# Mutating a nanobody against a DUF4240 protein

The target is a DUF4240 domain-containing protein from Actinomycetes, possibly just one domain of it.

Target sequence: MMPSDFWSVIGSNVITSRADVTAALDRVEQRLRELDPPDLVAFEGQLDQNLDALDLSSLASIPVELAGGLVLEQTTDHFLYARCACLLAGRETARSVLEESERFSDFVAPALQSAESLLYLARKEYEKRTGEPMS

Starting nanobody: QVQLVESGGGLVQAGGSLRLSCTASGYTFGITTRAWYRQAPGKERELVAAILRYDRLQYADSVKGRFTISRDNTKNTVSLQMDSLKPEDTAVYYCNALRTSSSGGLYESFWGQGTQVTVSS

The two are predicted to dock like this:
């Protein structure tokens, strides 16, 4: 595994359903198992950086449209998990969202909120390998 | 853990009025949205009206100006005043409550059993 390449660990994934998110998370988890602990720390840092890059009001203001027509605002946590889902889709998708914010609407669906698990994968693997929490 | 009880449905002539009521009981902490949906035979369930946080309102285009949603927080009751009723308003009407936590991204939805509204021509 190439060390510290965030996007090679993420890959390119179709993210349109809860099942897609589960499959993408499984692939990321498998690739993280191939990394040494310093590279897990590097991945965590790059994850934080990529999440911060998507922390934009133009994306946060995109509404959550539910079946039947109800329209809600994203909460702080909803927006964080939607950004996780966007990152799981891959580098090209993340770039396209930064250039054209309307594309982020594909990631705000409640079914994709399980992408939250992306936040914990490297930390869990690090603790499993070292016996210590990642600080 | 949240129970919703609807009342006020029935049969009415076109041009008439009905008032639906929905009372919530149980653990209502974190419920920020109260809504009415309807489902006509052979159609998907659709939003009719909602009260969101800060008393923001949403109405389906087909009912704007005829229906009014309101709530009484002291009784945990949401009402839908339906005026100038049309045969097209015939449906089962469902009360809905949506819980969102201040720190969570997940939505929890609670539904009543539904009440029939029939508008005859």
């Amino acid at each position: 595994m190439m060390p510290s390449d965030f996007w090679s660990v993420i890959g390119s994934n179709v993210i349109t359903s809860r099942a897609d998110v589960t499959a993408a998370l499984d692939r990321v988890e498998q690739r993280l198992r191939e990394l040494d602990p310093p590279d897990l720390v590097a991945f965590e840092g790059q994850l934080d950086q990529n999440l911060d890059a998507l922390d934009l009001s133009s994306l946060a203001s995109i509404p959550v449209e539910l079946a039947g027509g109800l329209v809600l605002e994203q909460t702080t946590d909803h927006f964080l998990y939607a950004r996780c889902a966007c990152l799981l889709a891959g580098r090209e998708t993340a770039r396209s969202v930064l250039e054209e914010s309307e594309r982020f609407s594909d990631f705000v669906a409640p079914a994709l909120q399980s992408a939250e698990s992306l936040l914990y994968l490297a930390r869990k693997e690090y603790e499993k390998r070292t016996g210590e929490p990642m600080s | 853990q949240v129970q919703l009880v609807e009342s006020g449905g029935g049969l009415v002539q076109a041009g008439g009025s009905l008032r639906l009521s929905c009372t919530a009981s149980g653990y209502t902490f974190g419920i920020t949205t109260r809504a009415w949906y309807r489902q006509a035979p052979g159609k998907e369930r659709e939003l009719v009206a909602a009260i969101l946080r800060y008393d923001r309102l949403q109405y389906a285009d087909s009912v704007k100006g005829r229906f009014t949603i309101s709530r009484d927080n002291t009784k945990n009751t949401v009402s839908l005043q339906m005026d100038s009723l049309k045969p097209e308003d015939t449906a089962v009407y469902y009360c809905n409550a949506l819980r969102t936590s201040s720190s969570g991204g997940l939505y929890e939805s609670f539904w009543g059993q539904g009440t029939q509204v029939t508008v005859s021509s």

The site combines a leucine-rich stretch of strands and loops, from Val64 to Thr75, with helical residues including Asp77, His78, Tyr81, Pro110, Gln113 and Glu116. All structures and binding outcomes here are model predictions, not measurements. Numbering is sequential along each chain rather than by an antibody scheme. Mutations are always in the nanobody, and the starting design is the first running best.

## Glutamine 58 to asparagine, glycine 104 to aspartate

This pair weakens predicted binding. Gln58, in CDR2, rests against target Val71 and hydrogen-bonds to its backbone, while Gly104, in CDR3, grazes target Asp77. The model cannot place the mutant reliably, so its contacts are unknown. Asparagine may be too short, or the new aspartate may repel Asp77.

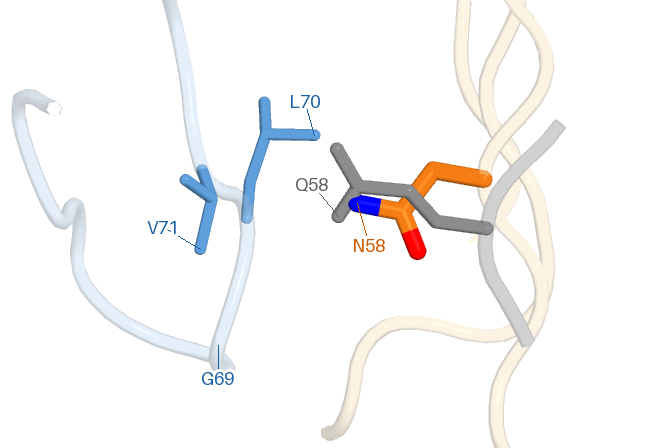
Glutamine 58 to asparagine near target Gly69, Leu70 and Val71, with the old side chain gray, the new one orange and the target blue. These views use one predicted model apiece and draw its polar contacts as dashes; a bond that most other predictions lack is treated as absent in the text.

## Glycine 105 to alanine, tyrosine 107 to histidine

The model estimates that these CDR3 mutations diminish binding. Gly105 brushes target Tyr81 and Gln113. Tyr107 lies against target Leu72, His78 and Pro110 and hydrogen-bonds to His78. The mutant's position is uncertain, but histidine's smaller, more polar ring may fill that space poorly.

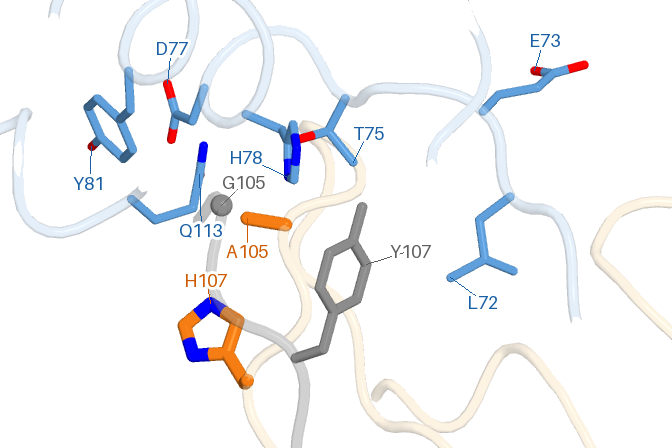
Tyrosine 107 to histidine and glycine 105 to alanine, overlaid on the earlier pose near target Leu72, His78, Tyr81 and Gln113.

## Serine 102 to arginine, serine 109 to methionine

For predicted binding, this CDR3 pair is beneficial. Neither serine has a stable target contact. Arg102 forms a salt bridge with target Asp77 and a backbone hydrogen bond to target Tyr81, while Met109 just reaches target Leu66. The charge pairing is a plausible cause, though it is not tested alone. Both mutations enter the running best.

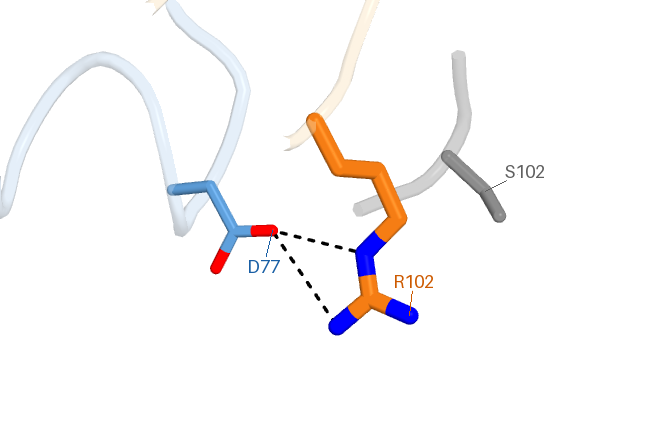
Serine 102 to arginine beside target Asp77, with the old binder overlaid on the new pose.

## Threonine 33 to asparagine, tyrosine 107 to arginine

For this mutant, predicted binding is much lower. Thr33, in CDR1, sits against target Leu70, and Tyr107 against target Leu72, His78 and Pro110. No dependable pose emerges. Both replacements bring more polar groups to largely nonpolar surfaces, a likely mismatch.

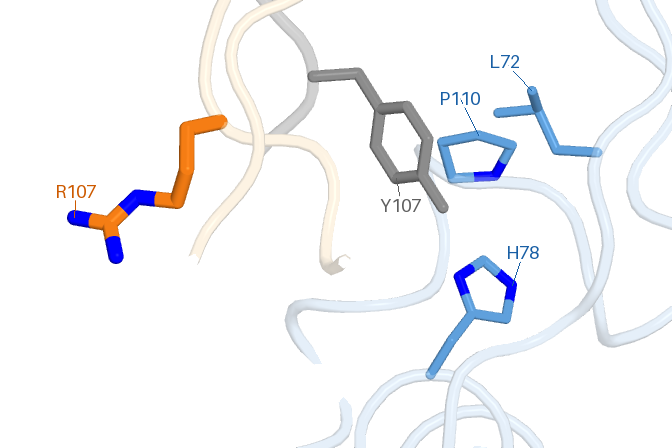
Tyrosine 107 to arginine, overlaid on the earlier pose near target Leu72, His78 and Pro110.

## Leucine 98 to histidine, arginine 102 to threonine

These CDR3 mutations greatly weaken predicted binding, leaving the pose unresolved. Histidine replaces a leucine nestled against target Leu72, and threonine, short and neutral, cannot reproduce the salt bridge to target Asp77. Either change could be responsible.

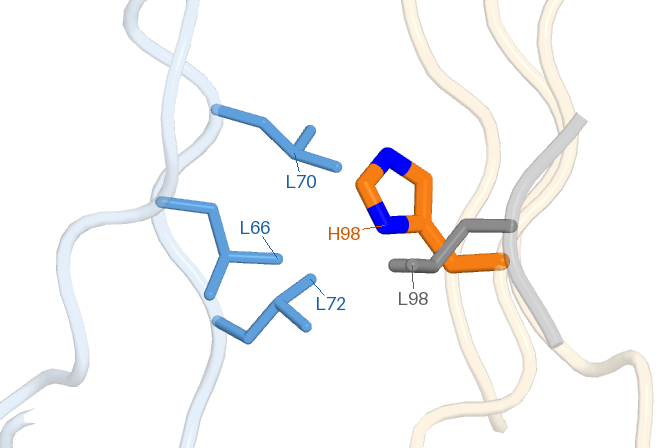
Leucine 98 to histidine near target Leu66, Leu70 and Leu72.

## Serine 103 to tyrosine, tyrosine 107 to phenylalanine

The model estimates that this pair reduces binding, and it cannot settle on a pose. Phenylalanine keeps the ring but lacks the hydroxyl, the probable hydrogen-bond partner of target His78. A bulky Tyr103 might also crowd target Glu116, which Ser103 only skims.

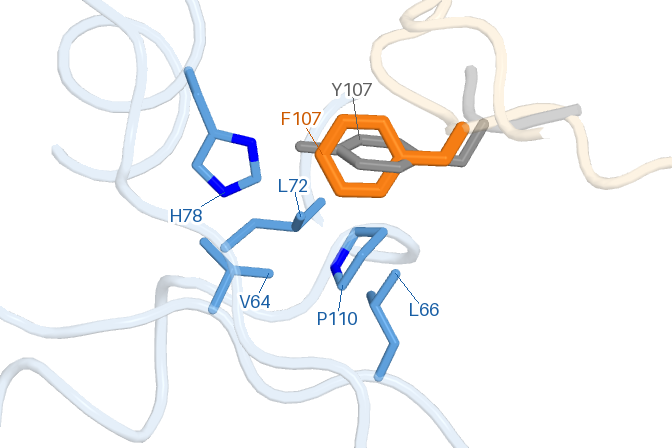
Tyrosine 107 to phenylalanine among target Val64, Leu66, Leu72, His78 and Pro110.

## Arginine 56 to isoleucine, tyrosine 107 to arginine

For predicted binding, this combination is very harmful. Arg56, in CDR2, forms a salt bridge with target Glu73 that isoleucine cannot make. Arg107 again trades a ring for a charge, and again the placement is unreliable. Its recurrence makes it a suspect without clearing Ile56.

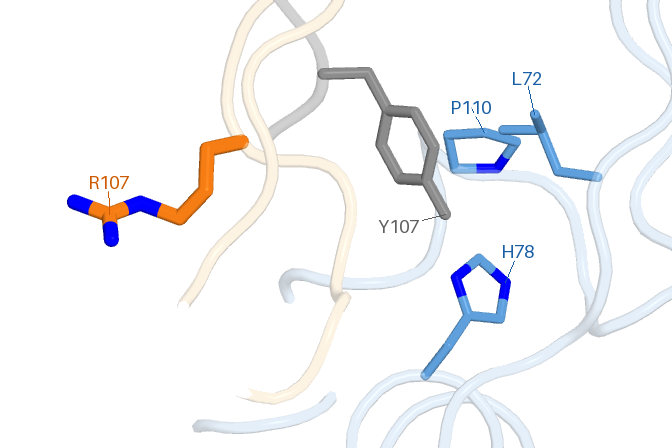
Tyrosine 107 to arginine near target Leu72, His78 and Pro110.

## Glycine 105 to isoleucine, tyrosine 107 to asparagine

For this pair, predicted binding is lower, with no trustworthy pose. Gly105 lightly touches target Tyr81, Pro110 and Gln113, where a branched side chain may not fit. Asparagine can hydrogen-bond but offers little of tyrosine's packing surface.

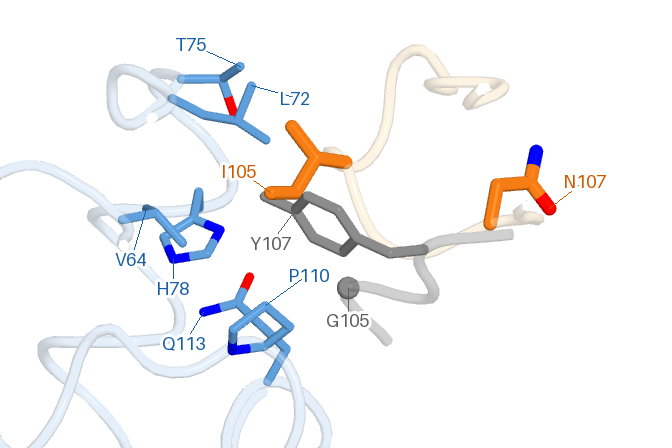
Glycine 105 to isoleucine and tyrosine 107 to asparagine, overlaid on the earlier pose near target Leu72, His78, Pro110 and Gln113.

## Threonine 33 to valine, arginine 53 to proline

These mutations strengthen predicted binding. Valine keeps threonine's contact with target Leu70 but swaps a hydroxyl for a methyl, which should suit a leucine neighbor. Neither residue at 53 steadily touches the target, so proline may act through the shape of CDR2.

The binder's Gln58 gains packing against target Leu70 and a hydrogen bond to the backbone of target Gly69. It stops packing against target Val71, as does the binder's Leu98 against target Leu72. Both mutations are carried forward.

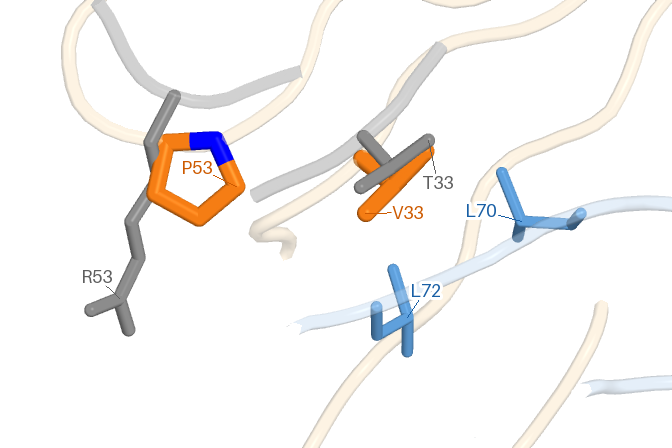
Threonine 33 to valine and arginine 53 to proline, with target Leu70 and Leu72.

## Valine 33 to serine, tyrosine 107 to methionine

The model estimates that this pair sharply diminishes binding, and the pose is uncertain. Serine offers target Leu70 little nonpolar surface. Methionine is hydrophobic but has neither tyrosine's flat ring nor its hydroxyl for target His78.

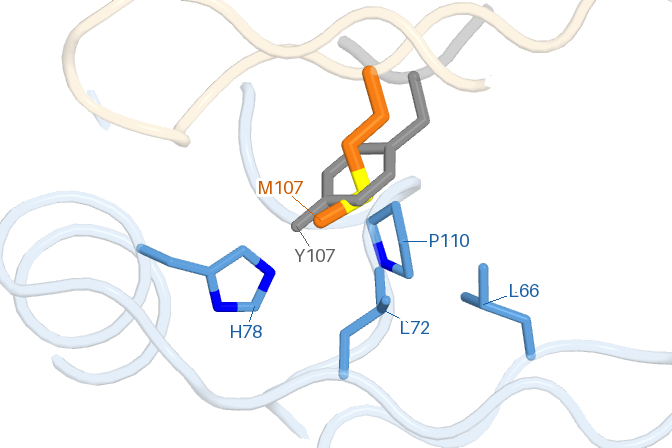
Tyrosine 107 to methionine near target Leu66, Leu72, His78 and Pro110.

## Alanine 50 to valine, serine 103 to lysine

For predicted binding, these mutations are highly damaging. Ala50, in CDR2, grazes target Leu70, and Ser103 grazes target Glu116. Lysine might seem a good partner for that glutamate, but no reliable pose results. Either larger side chain could cause crowding, though these faint contacts do not explain the drop.

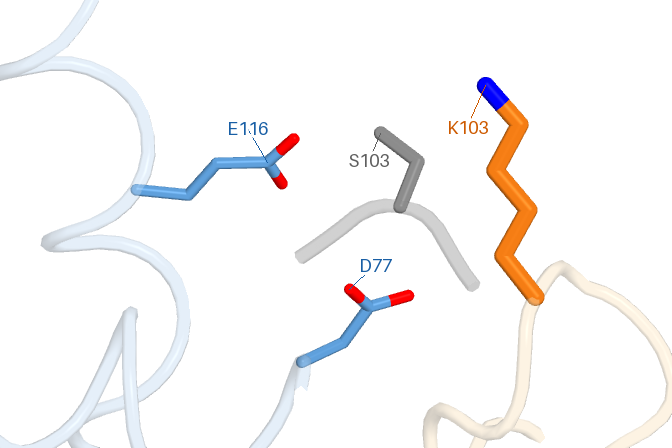
Serine 103 to lysine, overlaid on the earlier pose near target Asp77 and Glu116.

## Serine 103 to aspartate, leucine 106 to glutamine

For this CDR3 pair, predicted binding is about steady. Asp103 puts a negative charge near target Glu116, and position 106 has no stable contact before or after. The binder's Arg102 and Gly104 lose backbone hydrogen bonds to target Tyr81 and Glu116, respectively. Closer packing of its Met109 against target Leu66 may compensate. The running best is unchanged.

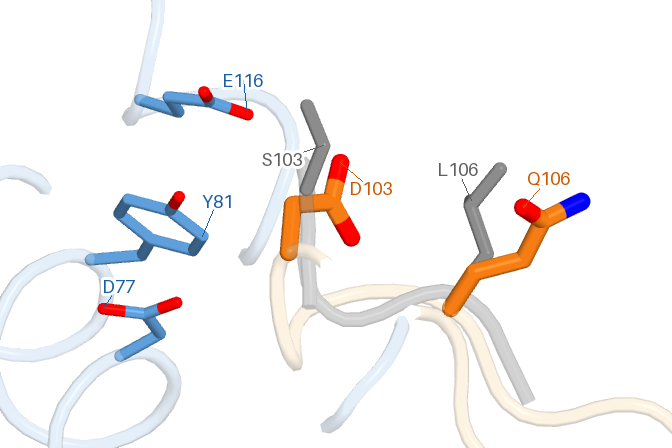
Serine 103 to aspartate and leucine 106 to glutamine near target Asp77, Tyr81 and Glu116, with the old binder overlaid on the new pose.

## Serine 103 to threonine, methionine 109 to glutamate

This pair weakens predicted binding. Threonine skims target Glu116 as serine does, but Glu109 gives up methionine's light contact with target Leu66 and Leu70, surfaces likely to disfavor a charge. The binder's Leu106 gains contact with target Gln113, while its Val33 leaves target Leu70 and its Arg102 loses the hydrogen bond to target Tyr81.

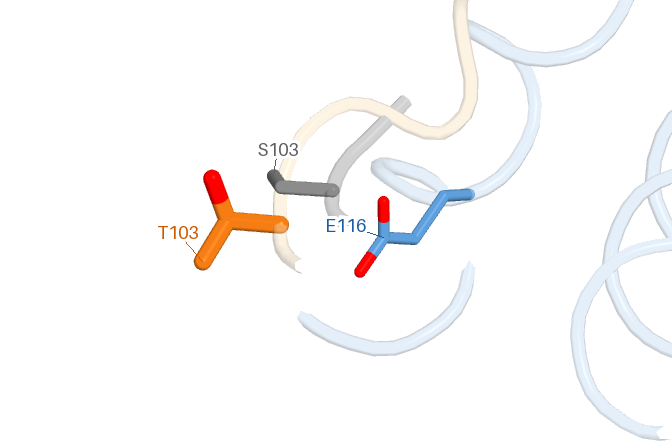
Serine 103 to threonine beside target Glu116.

## Glycine 105 to alanine, tyrosine 107 to leucine

The model estimates that these mutations greatly reduce binding. Ala105 presses against target Gln113, but Leu107 keeps none of tyrosine's contacts. CDR3 appears to shift: Ser103 gains a backbone hydrogen bond to target Thr75, and Leu106 meets target Pro110. The hydrogen bonds to target Tyr81 and Glu116 disappear, as does Val33's packing against target Leu70. Hydrophobicity alone seems insufficient at 107.

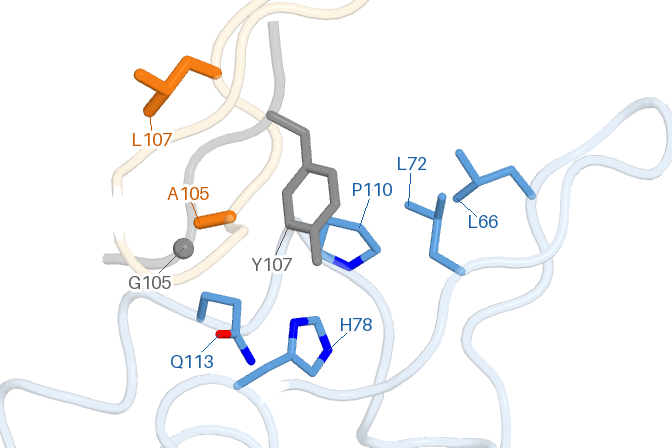
Tyrosine 107 to leucine and glycine 105 to alanine near target Leu72, His78, Pro110 and Gln113.

## Leucine 52 to isoleucine, threonine 100 to arginine

For predicted binding, this pair is beneficial. In CDR2, Ile52 packs against target Leu72, which Leu52 only brushes. In CDR3, Thr100 has no stable contact, whereas the longer Arg100 forms a salt bridge with target Asp77, lies against His78 and hydrogen-bonds to Gln113. Either mutation may contribute.

The binder's Val33 also reaches target Leu72, its Tyr107 reaches target Leu66, and its Tyr37 hydrogen-bonds to the backbone of target Ala67. Its Gln58 releases target Gly69 and Leu70. Both mutations are kept.

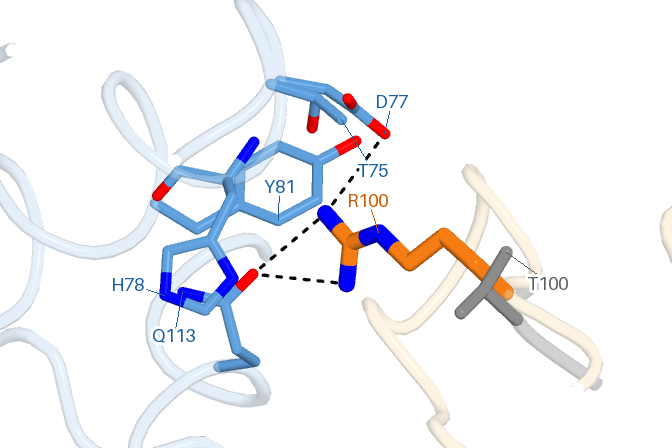
Threonine 100 to arginine among target Thr75, Asp77, His78, Tyr81 and Gln113.

## The resulting design

That last mutant is the overall best, carrying Val33, Ile52, Pro53, Arg100, Arg102 and Met109. Its predicted binding is far better than the starting design's, although the modelled interface is only moderately confident.

Final nanobody: QVQLVESGGGLVQAGGSLRLSCTASGYTFGITVRAWYRQAPGKERELVAAIIPYDRLQYADSVKGRFTISRDNTKNTVSLQMDSLKPEDTAVYYCNALRRSRSGGLYEMFWGQGTQVTVSS

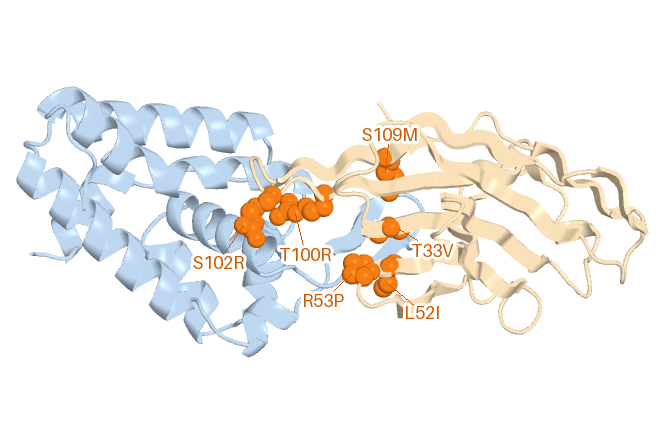
The whole final complex, with the target pale blue, the binder pale orange and side chains that differ from the start as orange spheres.

## What this target wants from a binder

The predictions favor nonpolar side chains against the target's strands: Val33 and Ile52 at its leucines, and Met109 at its Ala67. Framework residues Tyr37 and Leu47, along with Gln58, hydrogen-bond to the target backbone at Ala67, Gly68 and Val71, respectively.

They also favor long, positive side chains at the acidic spots. Arg56 pairs with target Glu73 and Arg100 with target Asp77, against which Arg102 now packs. Small residues suffice at 103 to 105, where Gly104 makes a backbone hydrogen bond to target Glu116.

At 107 they favor tyrosine, which packs against target Leu66, His78 and Pro110 while hydrogen-bonding to His78. Every mutant replacing it fares worse. Other changes to avoid are more polar residues at 33 or 98, a negative charge at 109, large residues at 103 and loss of the arginines. Because mutations always come in pairs, each of these preferences remains an inference.